Remodelling an antibody Fv against a STAS domain protein

The design began as an antibody Fv modelled against a STAS domain-containing protein from Streptomycetaceae. No binding measurements stand behind this account: every structure and every effect was predicted.

Target: MLDVAGDLVQGTGPLLHAAVTGALTTHPSPRELLMDLSELRFCDSGGLNALVRAHRHAREAGTELHLLNPTTPVAFLLHLTGMAQVLRVSPDPAAATIHGAAGAP

Starting design: VH: QVQLVQSGAEVKKPGASVKVSCKASGYNFTLYAINWVRQAPGQGLEWMGLITKFIDFANYAQKLQGRVTMTTDTSTSTAYMELRSLRSDDTAVYYCARVDHTPFFAYWGQGTLVTVSS VL: DIQMTQSPSSLSASVGDRVTITCKASQNIYSYLGWYQQKPGKAPKRLIYSVSNLDSGVPSRFSGSGSGTEFTLTISNLQPEDFATYYCQQALLGPNTFGQGTKLEIK

This is the structural model for those sequences.
Amino acid sequence: MLDVAGDLVQGTGPLLHAAVTGALTTHPSPRELLMDLSELRFCDSGGLNALVRAHRHAREAGTELHLLNPTTPVAFLLHLTGMAQVLRVSPDPAAATIHGAAGAP
Amino acid sequence: QVQLVQSGAEVKKPGASVKVSCKASGYNFTLYAINWVRQAPGQGLEWMGLITKFIDFANYAQKLQGRVTMTTDTSTSTAYMELRSLRSDDTAVYYCARVDHTPFFAYWGQGTLVTVSS
Amino acid sequence: DIQMTQSPSSLSASVGDRVTITCKASQNIYSYLGWYQQKPGKAPKRLIYSVSNLDSGVPSRFSGSGSGTEFTLTISNLQPEDFATYYCQQALLGPNTFGQGTKLEIK
């Protein structure tokens, strides 16, 4: 399990890459890598690219990456951009009401 | 208001290619992915893939890998779906679609009929 | 891939009737379930998102319920404009698969 906290952006992406690489180079490589996003407060396009790169890296190692407990802003970004259809995210609060009432446009 | 307007119907022969356009308006085009969904005559809905300009990324249904390419032109806010090596079972109405604040498709294009016949 | 199975495949009903359409998922999708209506020659229209939330402009005679693997769409007091094909869709994992559809016809 990797805990991701603070901001995930262009400048912090290399820290994520190093952590993922470390988790994937165990012997044997794990079948699953869990990434807890509950303390991730901010993610932009650079951060999203880092998550996609982590997904590809894990898949190349035969490891399934799971993204857990995204905060509301991060879950919203994953949905809008379509990344929730690519990255395995669970649970995802964006399927419920986020940012305002569902009955309000 | 959000609108998705698609190119007109096309008739193609097997082995040809088709490129369907979807012009978006009324929102920040680069923030939201454009999804493509098709529907064969009398059949249900099949998700084909998505393109997002937010990170320059496309993801395709496994069944269509190698035959489909999705692109965008941000200067015209237009998404494109190209399907190559057409077969008769590719005859369908092709839709572009977008989510809103939920992961469900709130906005749909009017559809583009592509007919593949010998 | 998560499989979505609707039942029935078709049904006939009269104006004023109450009908129920079910959708089953091959695995737990929690509340990541939406419903769409489609009329011939038209694009699908979203009716309900996240199991039970009616989209703007959708009449209150439409309702959704369920959780986990089994979900229902209920239409009370059927109106002439309600005769269409209805689809469920899961949005937990990509690809976001649709049910095969339920055609609601006038008796």

Residues are numbered sequentially along each chain, not by an antibody scheme. Antibody residues are labelled heavy or light, and the parent is the best design at the start of a round.

The heavy chain made most of the starting interface. In CDR-H2, heavy F54, I55 and F57 lay along the target helix running from S45 to R56. CDR-H1 and CDR-H3 met the helix bearing target F76, H79 and L80, where heavy A33 formed a backbone-to-backbone hydrogen bond with L80. Just beyond, heavy L50 covered target G82, and heavy N35 and W47 hydrogen-bonded to target Q85. The light chain reached target Q85, R88 and the backbone of A102.

1. The first round combined heavy F57Y + light L93S. The phenylalanine had rested on target V52, R56, M83 and V86, and the leucine on target R88. Relative to the parent, the pair was predicted to be neutral for binding, and it was not kept. Tyrosine preserved the ring's contacts, as might be expected from adding only a hydroxyl, while the serine merely grazed target A84.

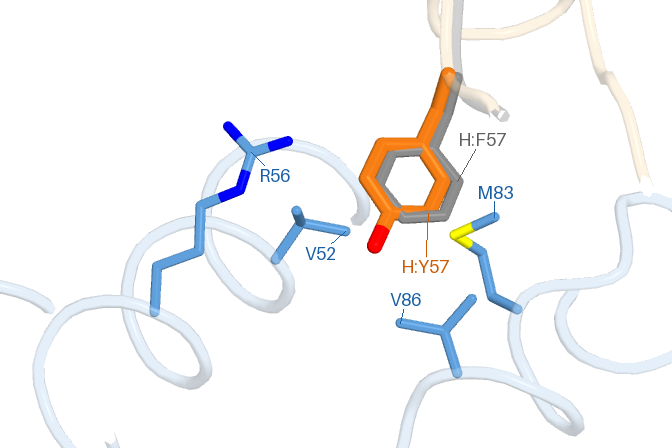
Heavy F57Y beside target V52, R56, M83 and V86, with the old side chain in gray, the new one in orange and target residues in blue. Each close-up shows one of several predicted models, with close polar atoms joined by dashes; only those that persist from model to model count as bonds in the text.

2. Heavy F54R replaced a ring lodged among target D44, S45, L48, L77 and T81. With arginine introduced, predicted binding weakened. The variant could not be placed reliably, so its contacts were unknown. Target D44 might have seemed a partner for arginine, but the leucines and threonine probably made this site too greasy for a charge.

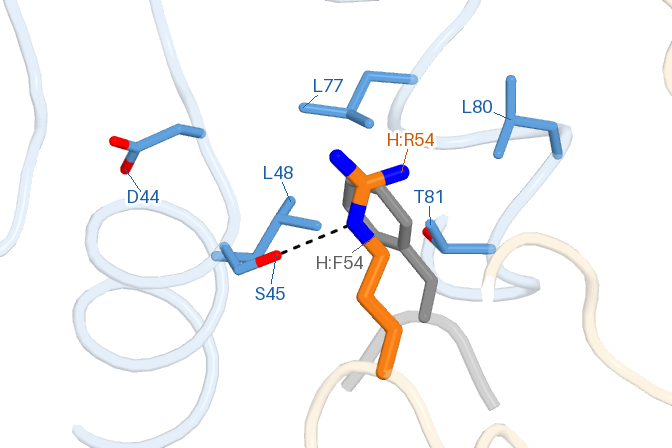
Heavy F54R with target D44, S45, L48, L77, L80 and T81.

3. Light Y30L + S50N changed residues that only brushed target S90 and A96, respectively. In silico, affinity was essentially unaltered. The leucine settled against target P91, and the asparagine found no lasting partner. Both positions seemed too peripheral for these exchanges to matter.

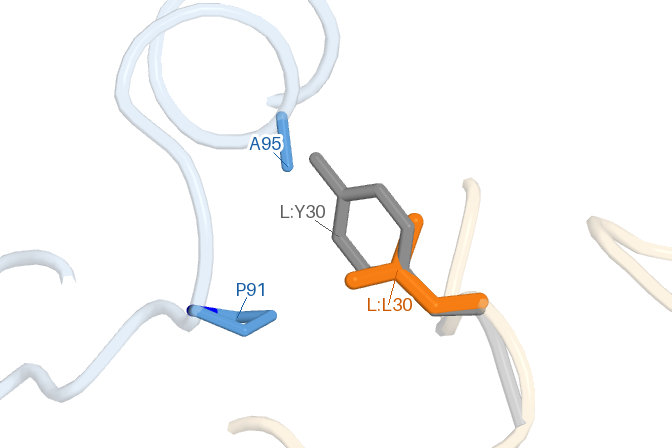
Light Y30L near target P91 and A95, with the old binder laid onto the new pose.

4. Heavy L50D + light L93R put charges in place of leucines, the first lying against target G82 and Q85, the second against target R88. The pair was predicted to be severely detrimental to binding, and it gave no dependable pose. Burying a carboxylate beside G82 could have been costly, as could bringing two arginines together, but the effects could not be separated.

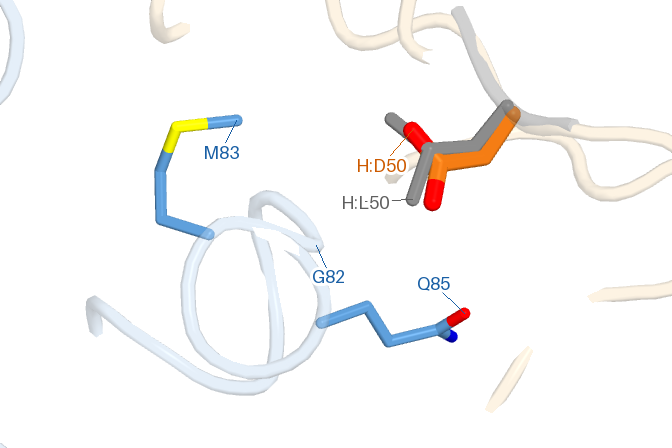
Heavy L50D near target G82, M83 and Q85, with the variant laid onto the earlier design's pose.

5. Heavy D100F altered a CDR-H3 aspartate that made only glancing contact with target L80. Once phenylalanine was introduced, modelled binding weakened and the pose became uncertain. So slight a contact did not explain the loss; perhaps the aspartate helped to shape the loop.

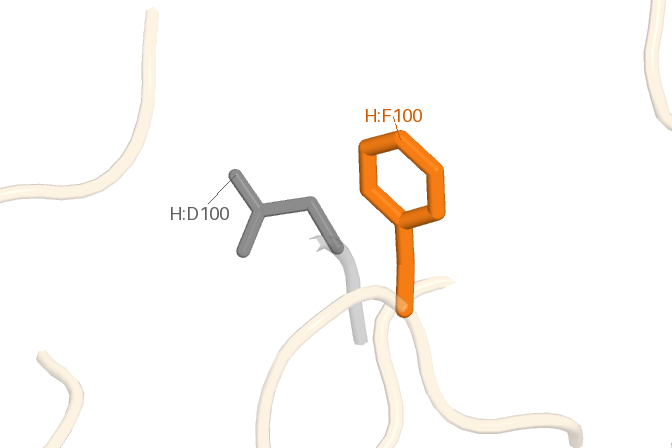
Heavy D100F, with no target residue close enough to be drawn.

6. Heavy F54L + F57Y changed both CDR-H2 rings, one beside target S45, L48, L77 and T81, the other over target V52, R56, M83 and V86. Computed affinity stayed about level, and the parent stood. Tyrosine again held its contacts, whereas leucine retained only target S45. Set against round 2, this suggested that nonpolar character at heavy 54 mattered more than the ring itself.

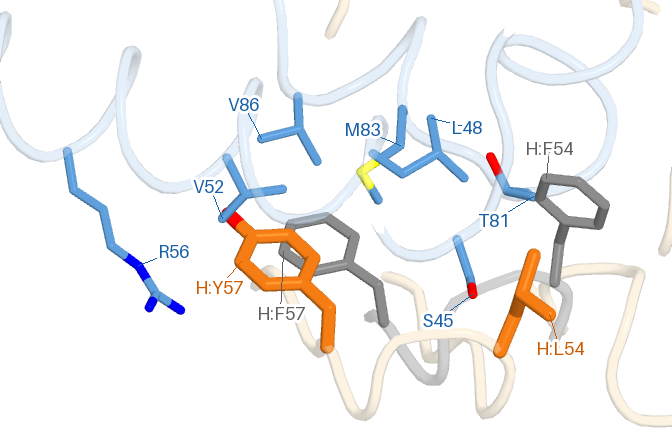
Heavy F54L + F57Y with target S45, L48, V52, R56, T81, M83 and V86.

7. Heavy F54H + light Y32N exchanged the phenylalanine beside target L48 and L77, along with a tyrosine that skimmed target P91. The combination was predicted to be detrimental to binding, and no trustworthy pose emerged. A polar imidazole being unwelcome at heavy 54 would fit the arginine and leucine results, although the light mutation may have contributed.

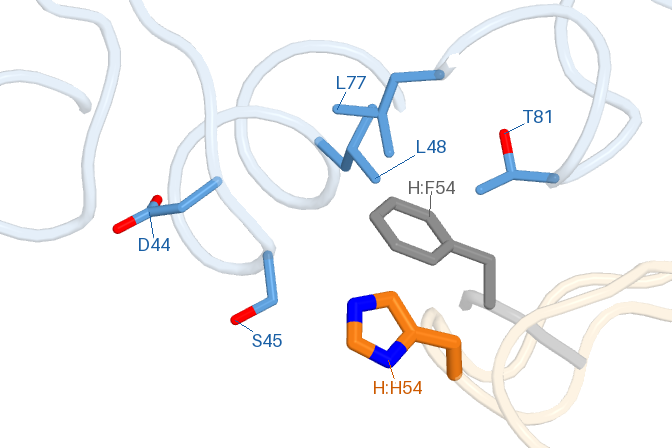
Heavy F54H with target D44, S45, L48, L77 and T81.

8. Heavy H101Y enlarged a CDR-H3 ring that leaned on target F76. With tyrosine in place, predicted binding stayed about the same. The new ring also met F76, so one aromatic contact had apparently replaced another of similar worth.

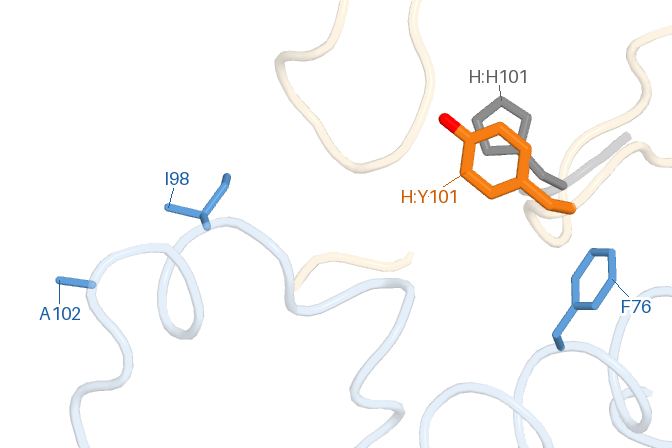
Heavy H101Y with target F76, I98 and A102.

9. Heavy I55S + D100K changed the isoleucine nestled among target S45, L48, N49 and M83, and the aspartate at the edge of target L80. In silico, affinity fell sharply, and the complex could not be modelled with confidence. Serine would have stripped away nonpolar surface, while lysine reversed the charge at a position already sensitive in round 5. Either or both could have been responsible.

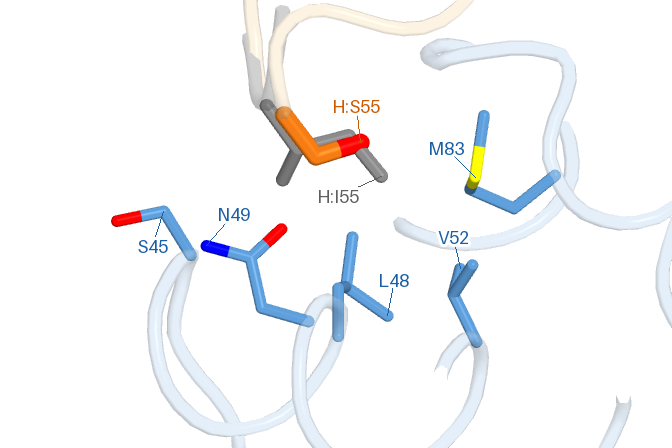
Heavy I55S with target S45, L48, N49, V52 and M83.

10. Heavy L50G removed the side chain that covered target G82 and Q85. This was predicted to be detrimental to binding, and it left the pose unresolved. Because target G82 had no side chain of its own to fill the space, a glycine opposite it probably opened a cavity.

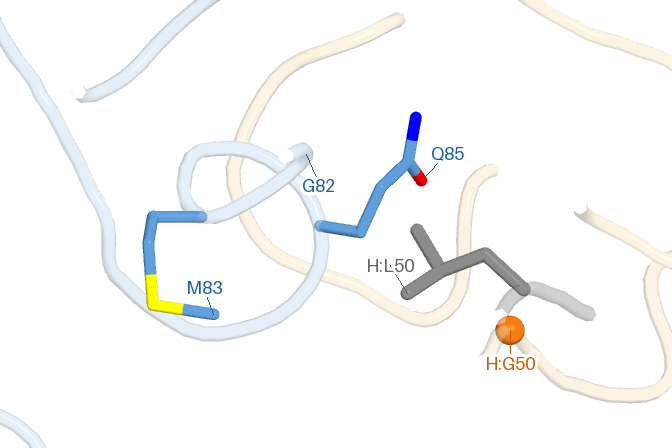
Heavy L50G with target G82, M83 and Q85.

11. Heavy Y32W enlarged the CDR-H1 aromatic that lay against target L80. With tryptophan introduced, predicted binding improved, and the variant became the parent. The indole stayed on L80, but the pose shifted: heavy T52 met target T81, heavy V99 met target H79, and heavy D100 gained a backbone hydrogen bond with H79. Heavy W47 lost its hydrogen bond to target Q85. The broader ring seemed to seat the neighbouring loops more closely on this helix.

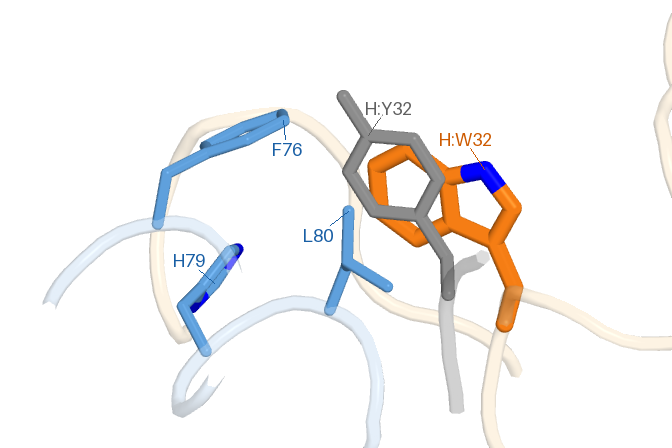
Heavy Y32W with target F76, H79 and L80.

12. On the new parent, heavy N59T + light S50T changed an asparagine touching target V86 and a serine with no steady partner. Computed affinity was little altered, and neither mutation was retained. Heavy T59 still met V86, and light T50 just reached target I98, presumably too lightly to count.

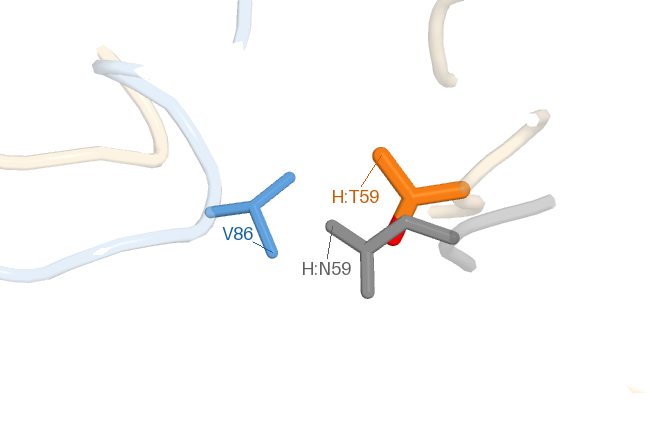
Heavy N59T with target V86.

13. Heavy I55T + light Y32D replaced the isoleucine among target S45, L48, N49 and M83, and a tyrosine that now grazed target A95. The pair was predicted to be neutral for binding and was set aside. Threonine kept L48 and M83, heavy D56 gained a backbone hydrogen bond with target N49, and the new aspartate made no stable contact. Unlike serine, threonine retained a branch and a methyl group, which may have been enough.

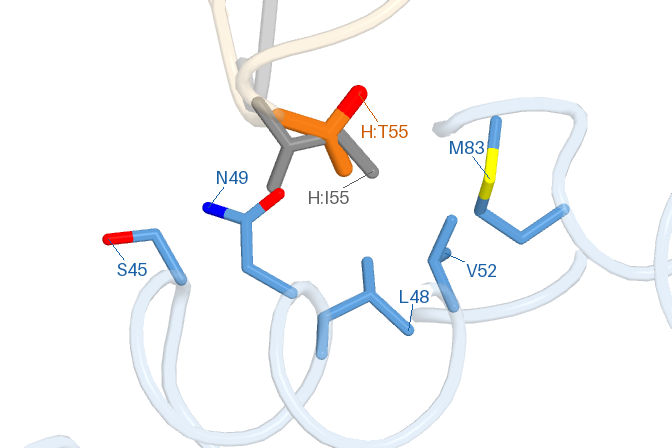
Heavy I55T with target S45, L48, N49, V52 and M83.

14. Light L93S came alone this time, replacing a leucine now only loosely in touch with target R88. With serine introduced, modelled binding stayed about the same. The serine brushed target Q85 instead. As in round 1, the leucine appeared dispensable.

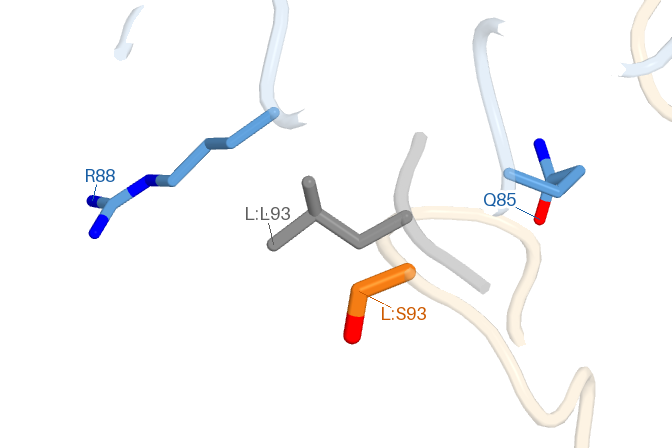
Light L93S with target Q85 and R88.

15. Light Y49H + N96Y changed a framework tyrosine that no longer had a steady target contact and a CDR-L3 asparagine hydrogen-bonded to target Q85. In silico, affinity rose, and both mutations were carried forward. The histidine made no lasting contact, while light Y96 lay against Q85. Light Y32 also reached target I98, and heavy T52 lost its packing with target T81. A ring covering the glutamine was the likelier source of the gain, though neither mutation was tested alone.

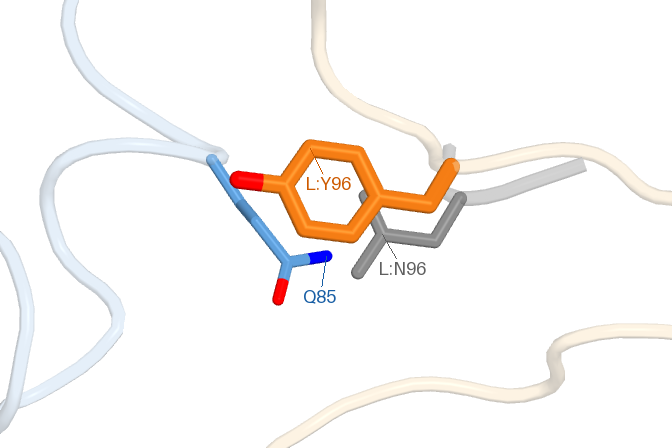
Light N96Y with target Q85.

16. Heavy N35T + light L93A shortened an asparagine at the fringe of target Q85 and the leucine, which was back against target R88. Relative to the parent, the pair was predicted to be detrimental to binding. Yet heavy T35 and W47 both hydrogen-bonded to Q85, and the alanine still met R88. Elsewhere, heavy T52 lost a hydrogen bond to the backbone of target T81, and heavy H101 lost a backbone hydrogen bond with target H79. The new bonds perhaps came at the expense of the fit along that helix.

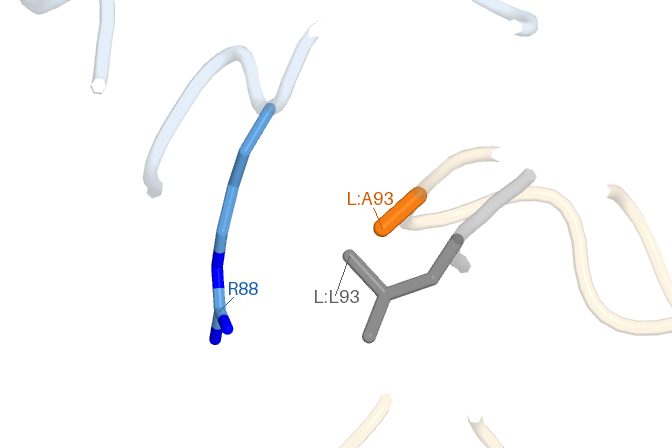
Light L93A with target R88.

17. Heavy L50N + I55V changed the leucine over target G82 and Q85 and the isoleucine among target S45, L48, N49 and M83. With both introduced, predicted binding improved, making this the parent. Asparagine stayed against G82 and hydrogen-bonded to its backbone, while valine fitted among target L48, V52, T81 and M83. Heavy F54 gained backbone hydrogen bonds with target S45 and N49, although heavy F57 left target M83 and V86. CDR-H2 seemed to have settled more snugly, with the credit belonging to the pair.

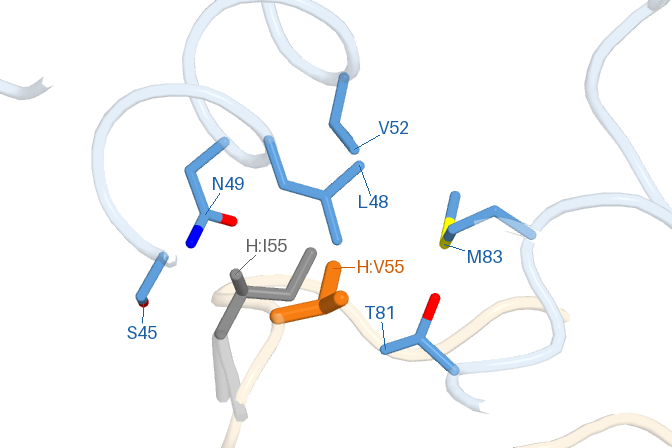
Heavy I55V with target S45, L48, N49, V52, T81 and M83.

18. Heavy N50T replaced the asparagine bonded to the backbone of target G82. Computed affinity dropped steeply, and the mutation was discarded. Threonine hydrogen-bonded to target Q85 instead. Heavy F54 lost its backbone bonds and heavy V55 left target V52, while heavy F57 returned to M83 and V86. Leucine and asparagine both reached G82, whereas threonine, like glycine, was probably too short. Aspartate had the length but also carried a charge.

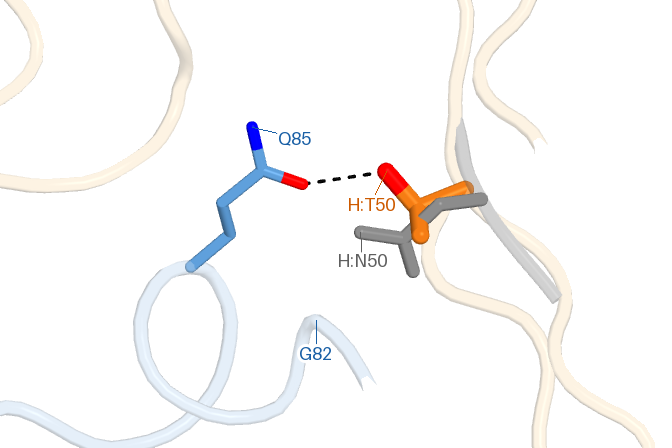
Heavy N50T with target G82 and Q85.

The best design was the one from round 17, carrying heavy Y32W + L50N + I55V and light Y49H + N96Y. It was predicted to bind far better than the starting design, although its interface was modelled with only moderate confidence.

Final design: VH: QVQLVQSGAEVKKPGASVKVSCKASGYNFTLWAINWVRQAPGQGLEWMGNITKFVDFANYAQKLQGRVTMTTDTSTSTAYMELRSLRSDDTAVYYCARVDHTPFFAYWGQGTLVTVSS VL: DIQMTQSPSSLSASVGDRVTITCKASQNIYSYLGWYQQKPGKAPKRLIHSVSNLDSGVPSRFSGSGSGTEFTLTISNLQPEDFATYYCQQALLGPYTFGQGTKLEIK

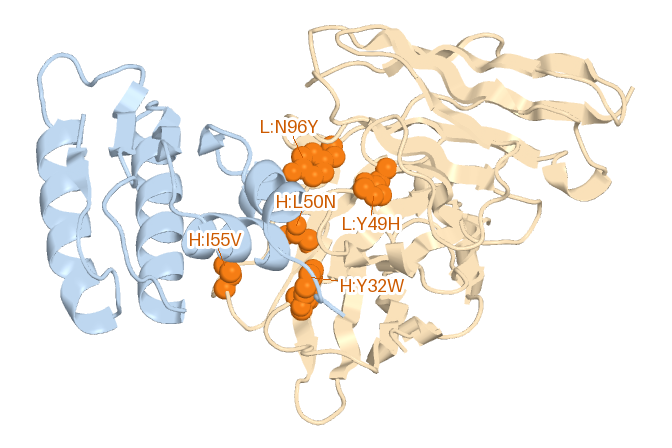
The whole final complex, with the target in pale blue, the binder in pale orange and side chains that differ from the start as orange spheres.

What this target wanted, according to the predictions, was nonpolar packing on its helices, secured by backbone hydrogen bonds. They favored tryptophan at heavy 32 against target F76 and L80, alongside backbone bonds from heavy A33 to L80 and from CDR-H3 to target H79. At heavy 50 they favored a neutral side chain long enough to reach target G82, with asparagine best in company with heavy V55. The helix from target S45 to R56 suited a hydrophobic residue at heavy 54, a branched one at heavy 55 and an aromatic ring at heavy 57, with heavy D56 forming a salt bridge to target R53. Tyrosine at light 96 was favored over target Q85, though only tested with light H49.

The predictions argued against arginine at heavy 54, glycine or threonine at heavy 50, and phenylalanine at heavy 100. Paired mutations also cast suspicion on heavy D50, H54, S55, K100 and T35 and on light R93. Most other light-chain exchanges made little computed difference, and extra hydrogen bonds to target Q85 did not make up for a poorer fit against the helices.